# Mutating an antibody Fv against a DUF6908 domain

## The starting design

The starting design was an antibody Fv of 228 residues, modelled against a DUF6908 domain-containing protein from Bacteroidota.

Target sequence, possibly a single domain of the protein: MANPYNKKRGRSRTRNVNKAMESLNQNAKEIFCKIIDAMNGKQNLKLHAKNCFPLIIEQIGYNIDTEFGKGCLYSFCQYFVQNGDLMQDPEMCFLVVDNRTDKSAAIDDVYVFPYMYQLARLCFYECSIDMCDKIVEVKTAMQIKHKLLAQVWLDELKSLGFLKLL

Starting Fv: VH: QVQLVESGGGVVQPGRSLRLSCAASGFSVEVYSMHWVRQTPDRGLEWVAIIITAVDKTFYADSVKGRFTISRDNYKNTLYLQMNSLRAEDTAVYFCARTLLPLSPFDGIKYWGQGTLVTVSS VL: DIQMTQSPSTLSASVGDRVTITCRASQSVDEYLAWYQQKPGKAPKLLIYKASSLQTGVPSRFSGSGSGTEFTLTISGLQPDDFVTYYCLQPQIPSTFGQGTKVEIK

Backbone model:
């Protein structure tokens, strides 16, 4: 057994800030990347599938330092109108590290970390990754929830025909 | 395929409790919001409760607040309705139901179970 | 709470007829209204959501319109299977159903 004093002193006096986060699965990452690639360098994209509220994709940040490389931030948001106000129902945000040399490269070189979920009609907002120009802290359990939600939402967007608009 | 199967209905005396179960397949109760809705021949469809899974919040019709509790078990992929202090007017067929969309519960109900009968009589 | 008033309560019609069912909300629900069909002894089936959006697999003879407080479900060319009960739903929280409309064969 290691010296109890050294373990106690090292672990109890220094708090390791949690930065562990999980990327989308292969299927969801493929859907996400098709949408982002269709932005073709523009700051935003609006997709309006038949019988659905419009989906607005917006690049909202860049030059975020991560252990995987430089990241960009994106918002995916569907809006509805309530008494003249636009309400985000839902909105999710993504930290994206795209290490591909071109769009035909393996999707394995892309990391997509969902990190924010908003449902405005319930005044609900969660942010699982604290960042500035770098990752500060990750609420890992919440970030895993955001990953799960994003994976299902991206599948549903594909099923509703949003990818056909690209 | 999406399936919802209710169970746990039966005949109970007023003031007693009953727990309904709804086994879900073809989707995750951890992601989709779910409702309980009840129906009688004379009152038609009546909304009872919702669990908004993505935000982990529950809401109830005024007629059941404080007596009924909606909950889920993600491992069993099952929705529950705990019904306490039952009254004669709680007699109905109870349906579990899933929302249309995964992250936003406000567009309606798409999938329904077959219903389970609860009879509250002395 | 938002009250939903559905009319008529009962409607008599013949195969091939065009019929209209109305739902009125006590306050605006914008476009957030769904229509359901229910056969005896069965669970409701979604026909229309967001006032006018036809659910996948629902025949095109069903259509919905309206916004705010007034909504209609129209069935153009009634078929034998359409002589059942219809409900509207405003799906906000708390959600509210209309009292239903029974469509009967004349």
């Amino acid at each position: 057994m290691a010296n109890p004093y050294n373990k106690k002193r090292g672990r109890s006096r220094t708090r390791n800030v949690n930065k562990a986060m999980e990327s989308l699965n292969q299927n969801a990452k493929e859907i996400f990347c098709k949408i982002i690639d269709a932005m073709n360098g523009k700051q935003n994209l609006k997709l309006h599938a038949k019988n659905c509220f419009p989906l607005i994709i917006e690049q909202i940040g860049y030059n975020i330092d991560t252990e995987f490389g430089k990241g960009c931030l994106y918002s995916f948001c569907q809006y509805f109108v309530q008494n003249g106000d636009l309400m985000q129902d839902p909105e999710m945000c993504f930290l994206v590290v795209d290490n591909r040399t071109d769009k035909s490269a393996a999707i394995d070189d892309v990391y997509v970390f969902p990190y924010m979920y908003q449902l405005a009609r319930l005044c609900f907002y969660e942010c699982s990754i604290d960042m500035c120009d770098k990752i500060v802290e990750v609420k890992t359990a919440m970030q895993i929830k955001h990953k799960l939600l994003a994976q299902v939402w991206l599948d549903e967007l594909k099923s509703l025909g949003f990818l056909k608009l690209l | 395929q999406v399936q919802l199967v209710e169970s746990g209905g039966g005949v109970v005396q007023p003031g007693r409790s009953l727990r309904l179960s709804c086994a879900a397949s073809g989707f995750s109760v951890e992601v989709y919001s779910m409702h309980w809705v009840r129906q009688t021949p004379d009152r038609g469809l009546e909304w009872v409760a919702i669990i908004i899974t993505a935000v982990d919040k529950t809401f109830y019709a005024d007629s059941v607040k404080g007596r009924f509790t909606i909950s889920r078990d993600n491992y069993k992929n099952t929705l529950y309705l705990q019904m306490n202090s039952l009254r004669a007017e709680d007699t109905a067929v109870y349906f579990c139901a899933r929302t249309l969309l995964p992250l936003s519960p406000f567009d309606g109900i798409k999938y329904w179970g077959q219903g389970t009968l609860v009879t509250v009589s002395s | 709470d938002i009250q939903m008033t559905q009319s008529p309560s009962t409607l008599s019609a013949s195969v091939g007829d065009r019929v209209t069912i109305t739902c009125r909300a006590s306050q605006s629900v914008d476009e957030y209204l769904a229509w359901y069909q229910q056969k005896p002894g069965k669970a409701p089936k979604l026909l229309i959501y967001k006032a006018s959006s036809l659910q996948t697999g629902v025949p095109s003879r069903f259509s919905g319109s309206g916004s705010g407080t007034e909504f209609t479900l129209t069935i153009s060319g009634l078929q034998p299977d359409d002589f059942v009960t219809y409900y509207c739903l405003q799906p906000q929280i708390p959600s509210t159903f209309g009292q239903g409309t029974k469509v009967e064969i004349k």

Antibody residues carry the prefix H: (heavy) or L: (light), and target residues have none. Numbering runs sequentially along each chain and follows no antibody scheme. All structures and binding effects here are computed estimates that await experimental testing.

The heavy chain lay against a target helix and neighbouring strands. From CDR-H3, H:Leu103 nestled among Pro90, Met92, Tyr117, Leu149 and Trp153, while H:Phe106 met Asp89, Leu119, Arg121 and Leu122. CDR-H1 rested on the helix at Leu148 and Val152, and CDR-H2 reached Tyr117, Leu122 and Phe124. The light chain covered Asn51, Phe53 and Phe80. Each round introduced mutations into the best design so far, called the template.

## Round 1: L:D30Y

The CDR-L1 mutation L:D30Y was predicted to be beneficial. The aspartate had only grazed Val81, Gln82 and Asn83, whereas the tyrosine lay against Gln82 and Asn83 and hydrogen-bonded to the latter. Its longer reach and polar tip probably suited these amide side chains. The variant became the template.

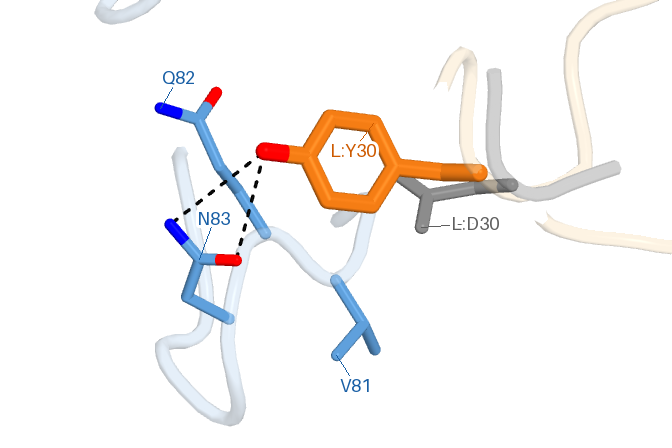
L:D30Y beside Val81, Gln82 and Asn83, with the old side chain gray, the new one orange and target residues blue. Dashes in these pictures mark polar contacts in a single prediction; the text goes by what most predictions agree on, which may be fewer bonds.

## Round 2: H:V55N/H:L103Y

H:V55N/H:L103Y ranked far worse than the template and was dropped. In CDR-H2, H:Val55 had contacted Tyr117 and Phe124, while H:Leu103 had occupied its largely hydrophobic pocket, with a backbone hydrogen bond to Tyr117. The variant could not be placed reliably. Tyrosine may have crowded the pocket, or asparagine may have been too polar for its aromatic neighbours.

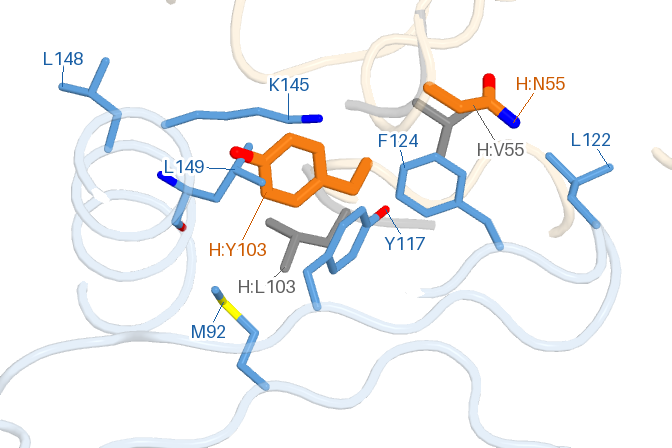
H:V55N/H:L103Y superimposed on the template's pose, near Met92, Tyr117, Phe124 and Leu149.

## Round 3: H:P105T

Predicted binding was greatly reduced by H:P105T in CDR-H3, so the proline stayed. It had touched Leu119 only lightly. Threonine made no consistent contact, and the hydrogen bond from L:Tyr30 to Asn83 also disappeared. These changes hardly explain so large a penalty, which suggests that the proline ring helped to hold the loop in shape.

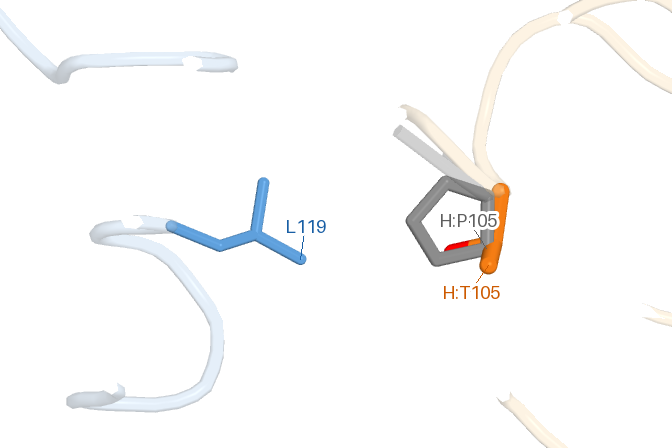
H:P105T next to Leu119.

## Round 4: H:V55L/H:P105R

The pair H:V55L/H:P105R was far inferior by the score and was discarded. No trustworthy pose showed what replaced the valine's contacts with Tyr117 and Phe124 or the proline's touch on Leu119. Given round 3, losing the proline was a plausible cause, although the larger leucine may have contributed.

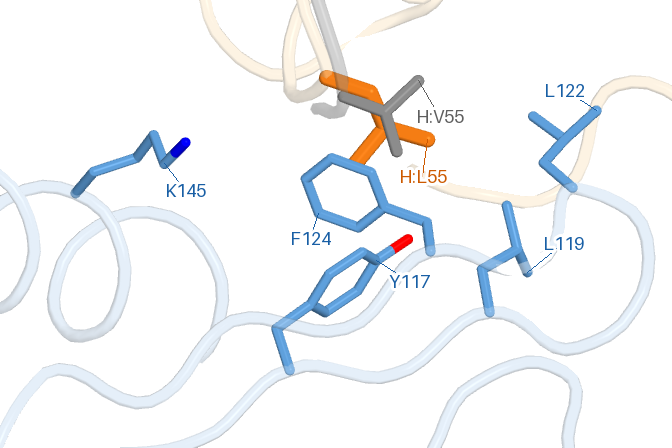
H:V55L among Tyr117, Leu119, Leu122, Phe124 and Lys145.

## Round 5: H:L101F/H:P102A

With H:L101F/H:P102A in CDR-H3, predicted binding improved. H:Leu101 had scarcely reached Glu156 and Leu160 on the helix, but phenylalanine packed against both. H:Pro102 had contacted Val152, Trp153 and Glu156; alanine kept Val152 and formed a backbone hydrogen bond to Glu156. Elsewhere, L:Tyr32 gained contact with Arg121, while H:Val31 lost Leu149 and L:Tyr30 lost Asn83.

The broad aromatic ring may have covered the helix better, and replacing proline freed a backbone NH to act as a donor. Either could account for the gain, and both mutations entered the template.

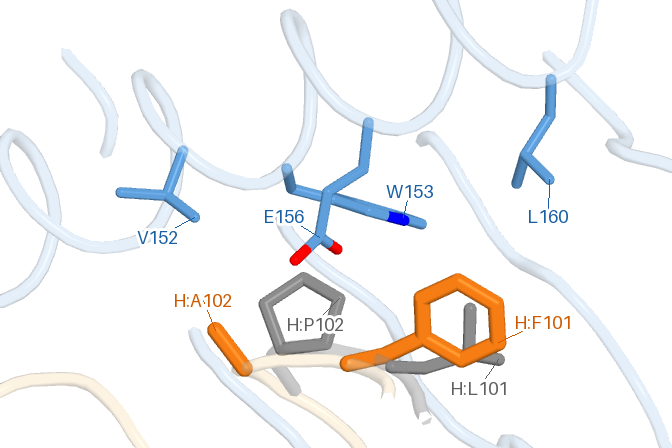
H:L101F/H:P102A against Val152, Trp153, Glu156 and Leu160.

## Round 6: H:S104Y/L:S52K

H:S104Y/L:S52K was predicted to be neutral and was not retained. In CDR-H3, the serine's hydrogen bond to Asp89 gave way to tyrosine packing on Pro90. In CDR-L2, lysine lay against Asn51, which serine had only brushed, and its neighbours gained hydrogen bonds to that residue. The gains and the loss may have cancelled.

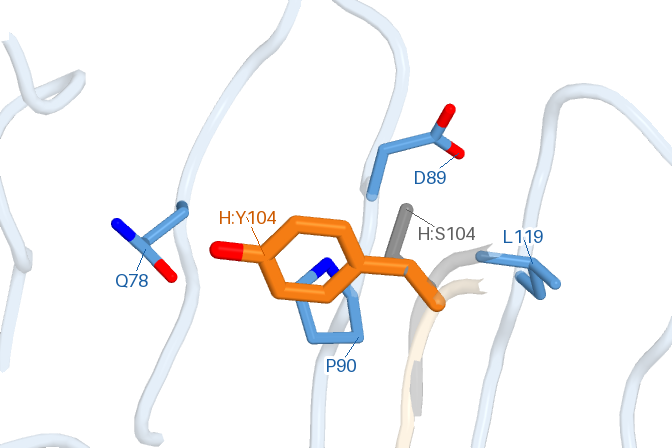
H:S104Y with Gln78, Asp89, Pro90 and Leu119.

## Round 7: H:S104G/H:F106S

The CDR-H3 pair H:S104G/H:F106S was predicted to be strongly deleterious, and the template stood. Glycine lost the hydrogen bond to Asp89. H:Ser106 merely grazed Arg121, where phenylalanine had covered Leu119, Arg121 and Leu122, and new contact between L:Ile93 and Leu122 did not compensate. Because round 6 had tolerated the loss of the Asp89 bond, the missing hydrophobic bulk was the likelier cause, though glycine could also have loosened the loop.

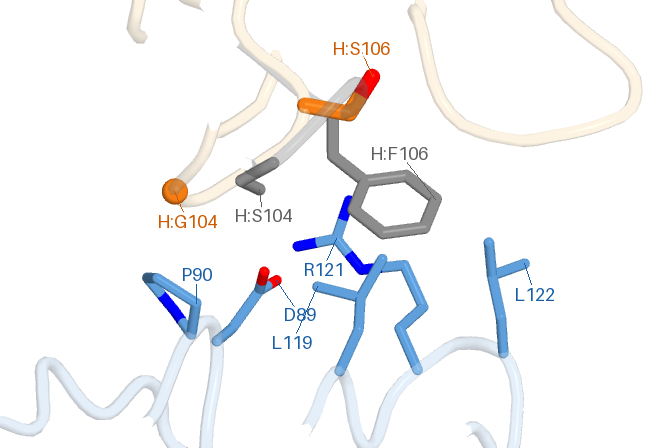
H:S104G/H:F106S near Asp89, Pro90, Leu119, Arg121 and Leu122.

## Round 8: L:Y30R/L:K50Y

L:Y30R/L:K50Y ranked about level with the template, which was kept. Arginine gave up the packing of L:Tyr30 on Gln82 and only skimmed Phe80 and Val81. In CDR-L2, the new tyrosine rested on Phe53, as lysine had. Either both changes mattered little or one offset the other.

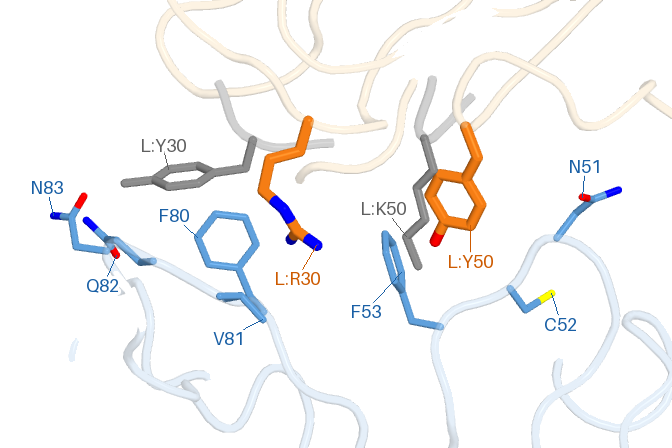
L:Y30R/L:K50Y with Asn51, Phe53, Phe80, Val81 and Gln82.

## Round 9: L:S53A

Predicted binding was essentially unchanged by L:S53A in CDR-L2, and the mutation was set aside. Serine had hydrogen-bonded to the backbone of Asn51. Alanine simply packed against that residue, while L:Ser52 acquired a hydrogen bond to it, perhaps standing in for its neighbour.

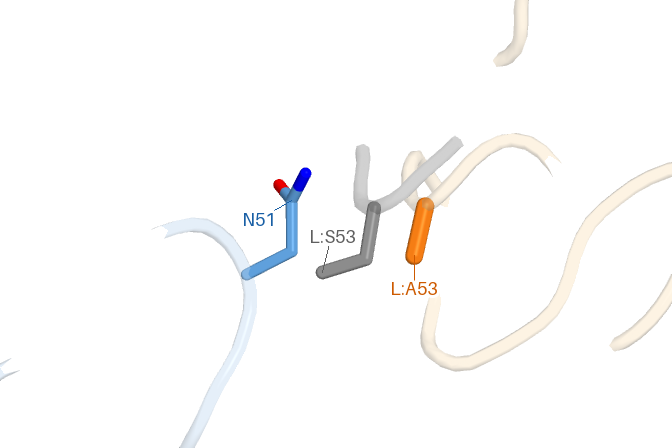
L:S53A beside Asn51.

## Round 10: H:A102Y/L:Y32W

The variant H:A102Y/L:Y32W ranked far worse and was rejected. H:Tyr102 kept the alanine's contacts and added packing on Glu156. In CDR-L1, tryptophan still met Phe53, Phe80 and Arg121 but lacked the tyrosine's hydrogen bond to Arg121. L:Tyr30 regained its bond to Asn83, while H:Leu103 lost contact with Met92. One or both of the larger rings may have disturbed the seating of CDR-H3.

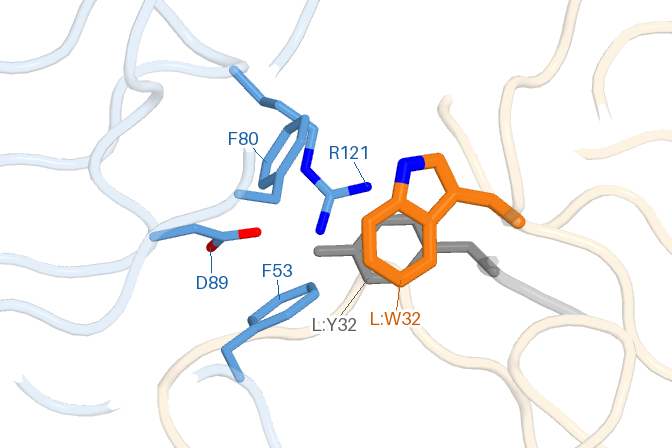
L:Y32W among Phe53, Phe80, Asp89 and Arg121.

## Round 11: H:S104D

By the score, H:S104D was equivalent to the template, which remained in place. Aspartate lost the serine's hydrogen bond to Asp89 and made only glancing contact with Asp89 and Arg121. Meanwhile H:Val55 reached Leu119, and CDR-L2 gained hydrogen bonds to Asn51. As in round 6, the bond to Asp89 appeared dispensable.

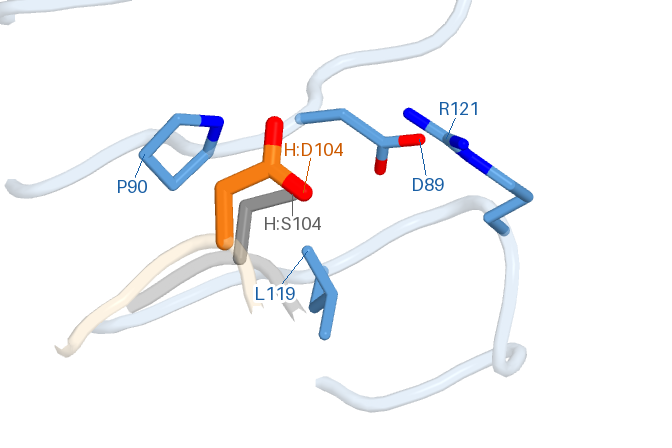
H:S104D near Asp89, Pro90, Leu119 and Arg121.

## Round 12: H:V55A

Shortening a CDR-H2 side chain with H:V55A was predicted to be neutral. Alanine packed on Phe124 as valine had, H:Val31 regained Leu149, and H:Phe106 exchanged contact with Leu119 for Asp89. A methyl group seemed sufficient here, but the template kept its valine.

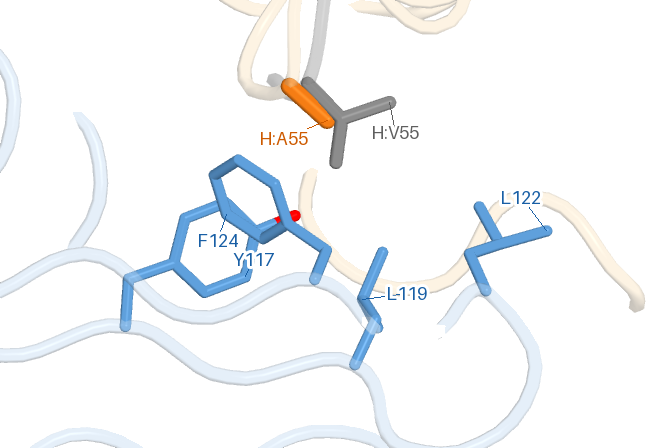
H:V55A with Tyr117, Leu119, Leu122 and Phe124.

## Round 13: H:Y32H/H:F106L

H:Y32H/H:F106L left predicted binding about the same and was not adopted. In CDR-H1, tyrosine had packed on Val152 and hydrogen-bonded to Glu156, whereas histidine hardly reached either. H:Leu106 kept the phenylalanine's contact with Leu122 and traded packing on Leu119 and Arg121 for a backbone hydrogen bond to Arg121. H:Asp107 formed a salt bridge with Arg121 but also approached the negatively charged Asp89. A loss in CDR-H1 may have masked a gain in CDR-H3.

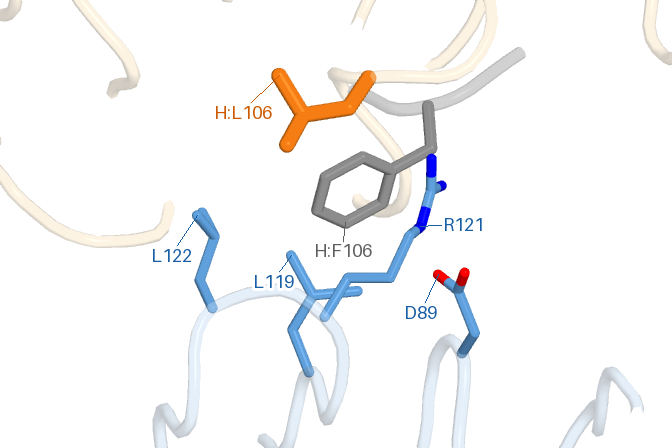
H:F106L beside Asp89, Leu119, Arg121 and Leu122.

## Round 14: L:K50S

The single mutation L:K50S ranked alongside the template and did not replace it. Lysine had lain against Phe53, which the short serine scarcely reached. Together with round 8, this suggested that neither the positive charge nor this packing contributed much.

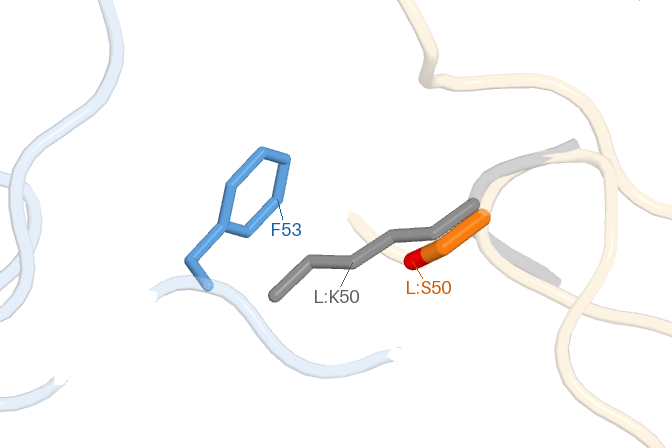
L:K50S next to Phe53.

## Round 15: H:F106L/L:Y32F

H:F106L/L:Y32F was superior by the score and became the template. H:Leu106 again retained Leu122 and made a backbone hydrogen bond to Arg121 in place of the phenylalanine's wider packing. L:Phe32 stayed against Phe80 and Arg121, without the tyrosine's contact with Phe53 or its hydrogen bond to Arg121. H:Asp56 gained a salt bridge with Lys145, although it also neared the like charge of Glu126, as H:Asp107 neared Asp89.

Removing the hydroxyl may have let Arg121 engage CDR-H3 more favorably. Alternatively, leucine may have supplied a benefit that was hidden in round 13. Neither mutation was tested alone.

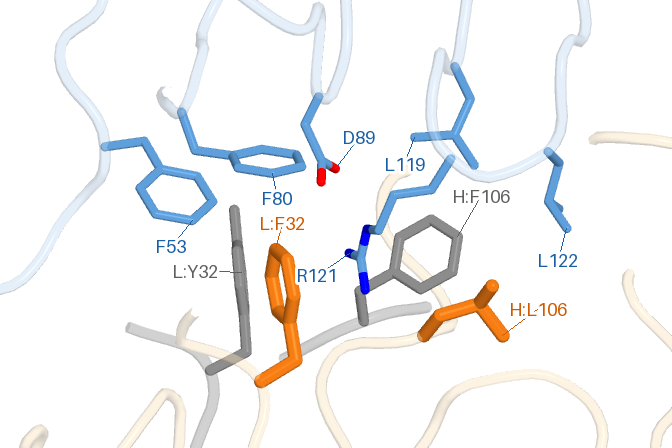
H:F106L/L:Y32F with Phe53, Phe80, Asp89, Leu119, Arg121 and Leu122.

## Round 16: L:P91L

In CDR-L3, L:P91L was predicted to be neutral and was not carried forward. Proline had made no lasting contact, while leucine formed a backbone hydrogen bond to Arg121, against which H:Leu106 now also packed. H:Asp56 lost both its salt bridge with Lys145 and its proximity to Glu126. These exchanges apparently balanced.

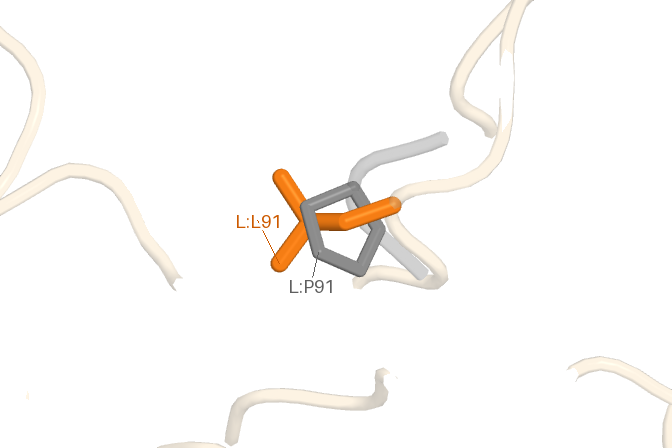
L:P91L, with no target residue near enough to be drawn.

## Round 17: H:T53A/H:P105T

Predicted binding was reduced by H:T53A/H:P105T, so the template was retained. In CDR-H2, alanine lost the threonine's faint contact with Lys145. H:Thr105 hydrogen-bonded to Arg121 instead of packing on Leu119 as proline had. H:Ala102 and H:Leu106 gained contacts, but H:Ile52 and H:Val55 both parted from Leu122. The result again fitted a structural role for the proline, although H:T53A may have shared in the cost.

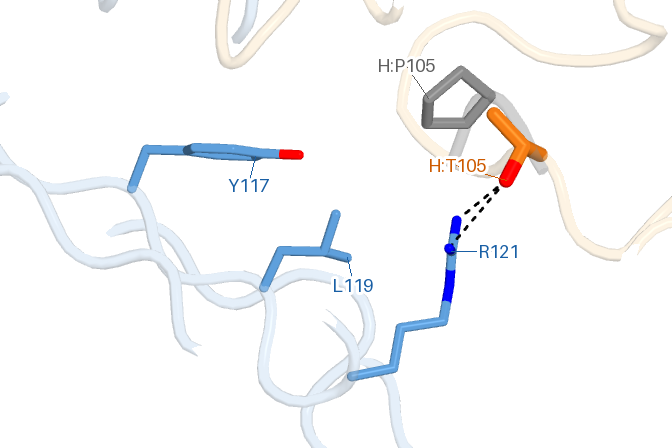
H:P105T near Tyr117, Leu119 and Arg121.

## The final design

The best design was the template from round 15, which carried H:L101F/H:P102A/H:F106L and L:D30Y/L:Y32F. It ranked far better than the starting Fv, and its interface was predicted with confidence.

Final Fv: VH: QVQLVESGGGVVQPGRSLRLSCAASGFSVEVYSMHWVRQTPDRGLEWVAIIITAVDKTFYADSVKGRFTISRDNYKNTLYLQMNSLRAEDTAVYFCARTLFALSPLDGIKYWGQGTLVTVSS VL: DIQMTQSPSTLSASVGDRVTITCRASQSVYEFLAWYQQKPGKAPKLLIYKASSLQTGVPSRFSGSGSGTEFTLTISGLQPDDFVTYYCLQPQIPSTFGQGTKVEIK

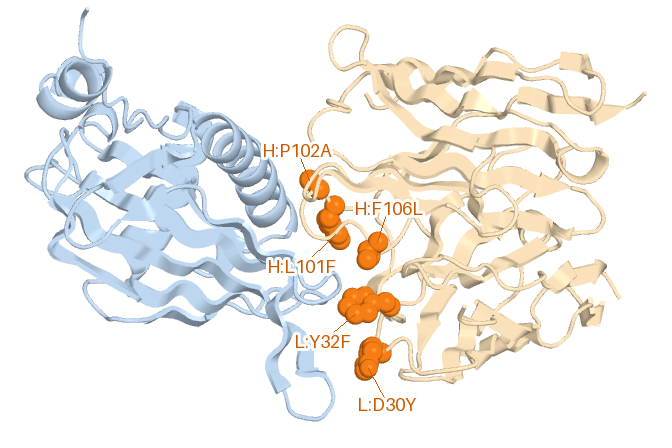
The final complex, with the target pale blue, the Fv pale orange and the side chains that differ from the start as orange spheres.

## What the predictions favor for this target

The predictions favored an interface centred on a largely hydrophobic CDR-H3. H:Leu103 sat among Pro90, Met92, Tyr117, Leu149 and Trp153, H:Pro105 lay on Leu119, and H:Leu106 covered Leu122. Along the helix, the preferred pairing was an aromatic H:Phe101 over Glu156 and Leu160 with a small H:Ala102, whose backbone bonded to Glu156. H:Tyr32 and the nonpolar residues of CDR-H2 flanked this core.

Around Arg121, the favored combination was an aliphatic H:Leu106 with an aromatic L:Phe32, accompanied by a salt bridge from H:Asp107. Near Gln82, L:Tyr30 was preferred to aspartate. H:Val55, H:Ser104, L:Lys50 and L:Ser53 each accepted a single substitution with little predicted effect.

The predictions argued most directly against replacing H:Pro105. On the less certain evidence of paired mutations, they also disfavored tyrosine in place of H:Leu103, a small polar residue at heavy position 106, and added bulk at heavy position 102 together with light position 32.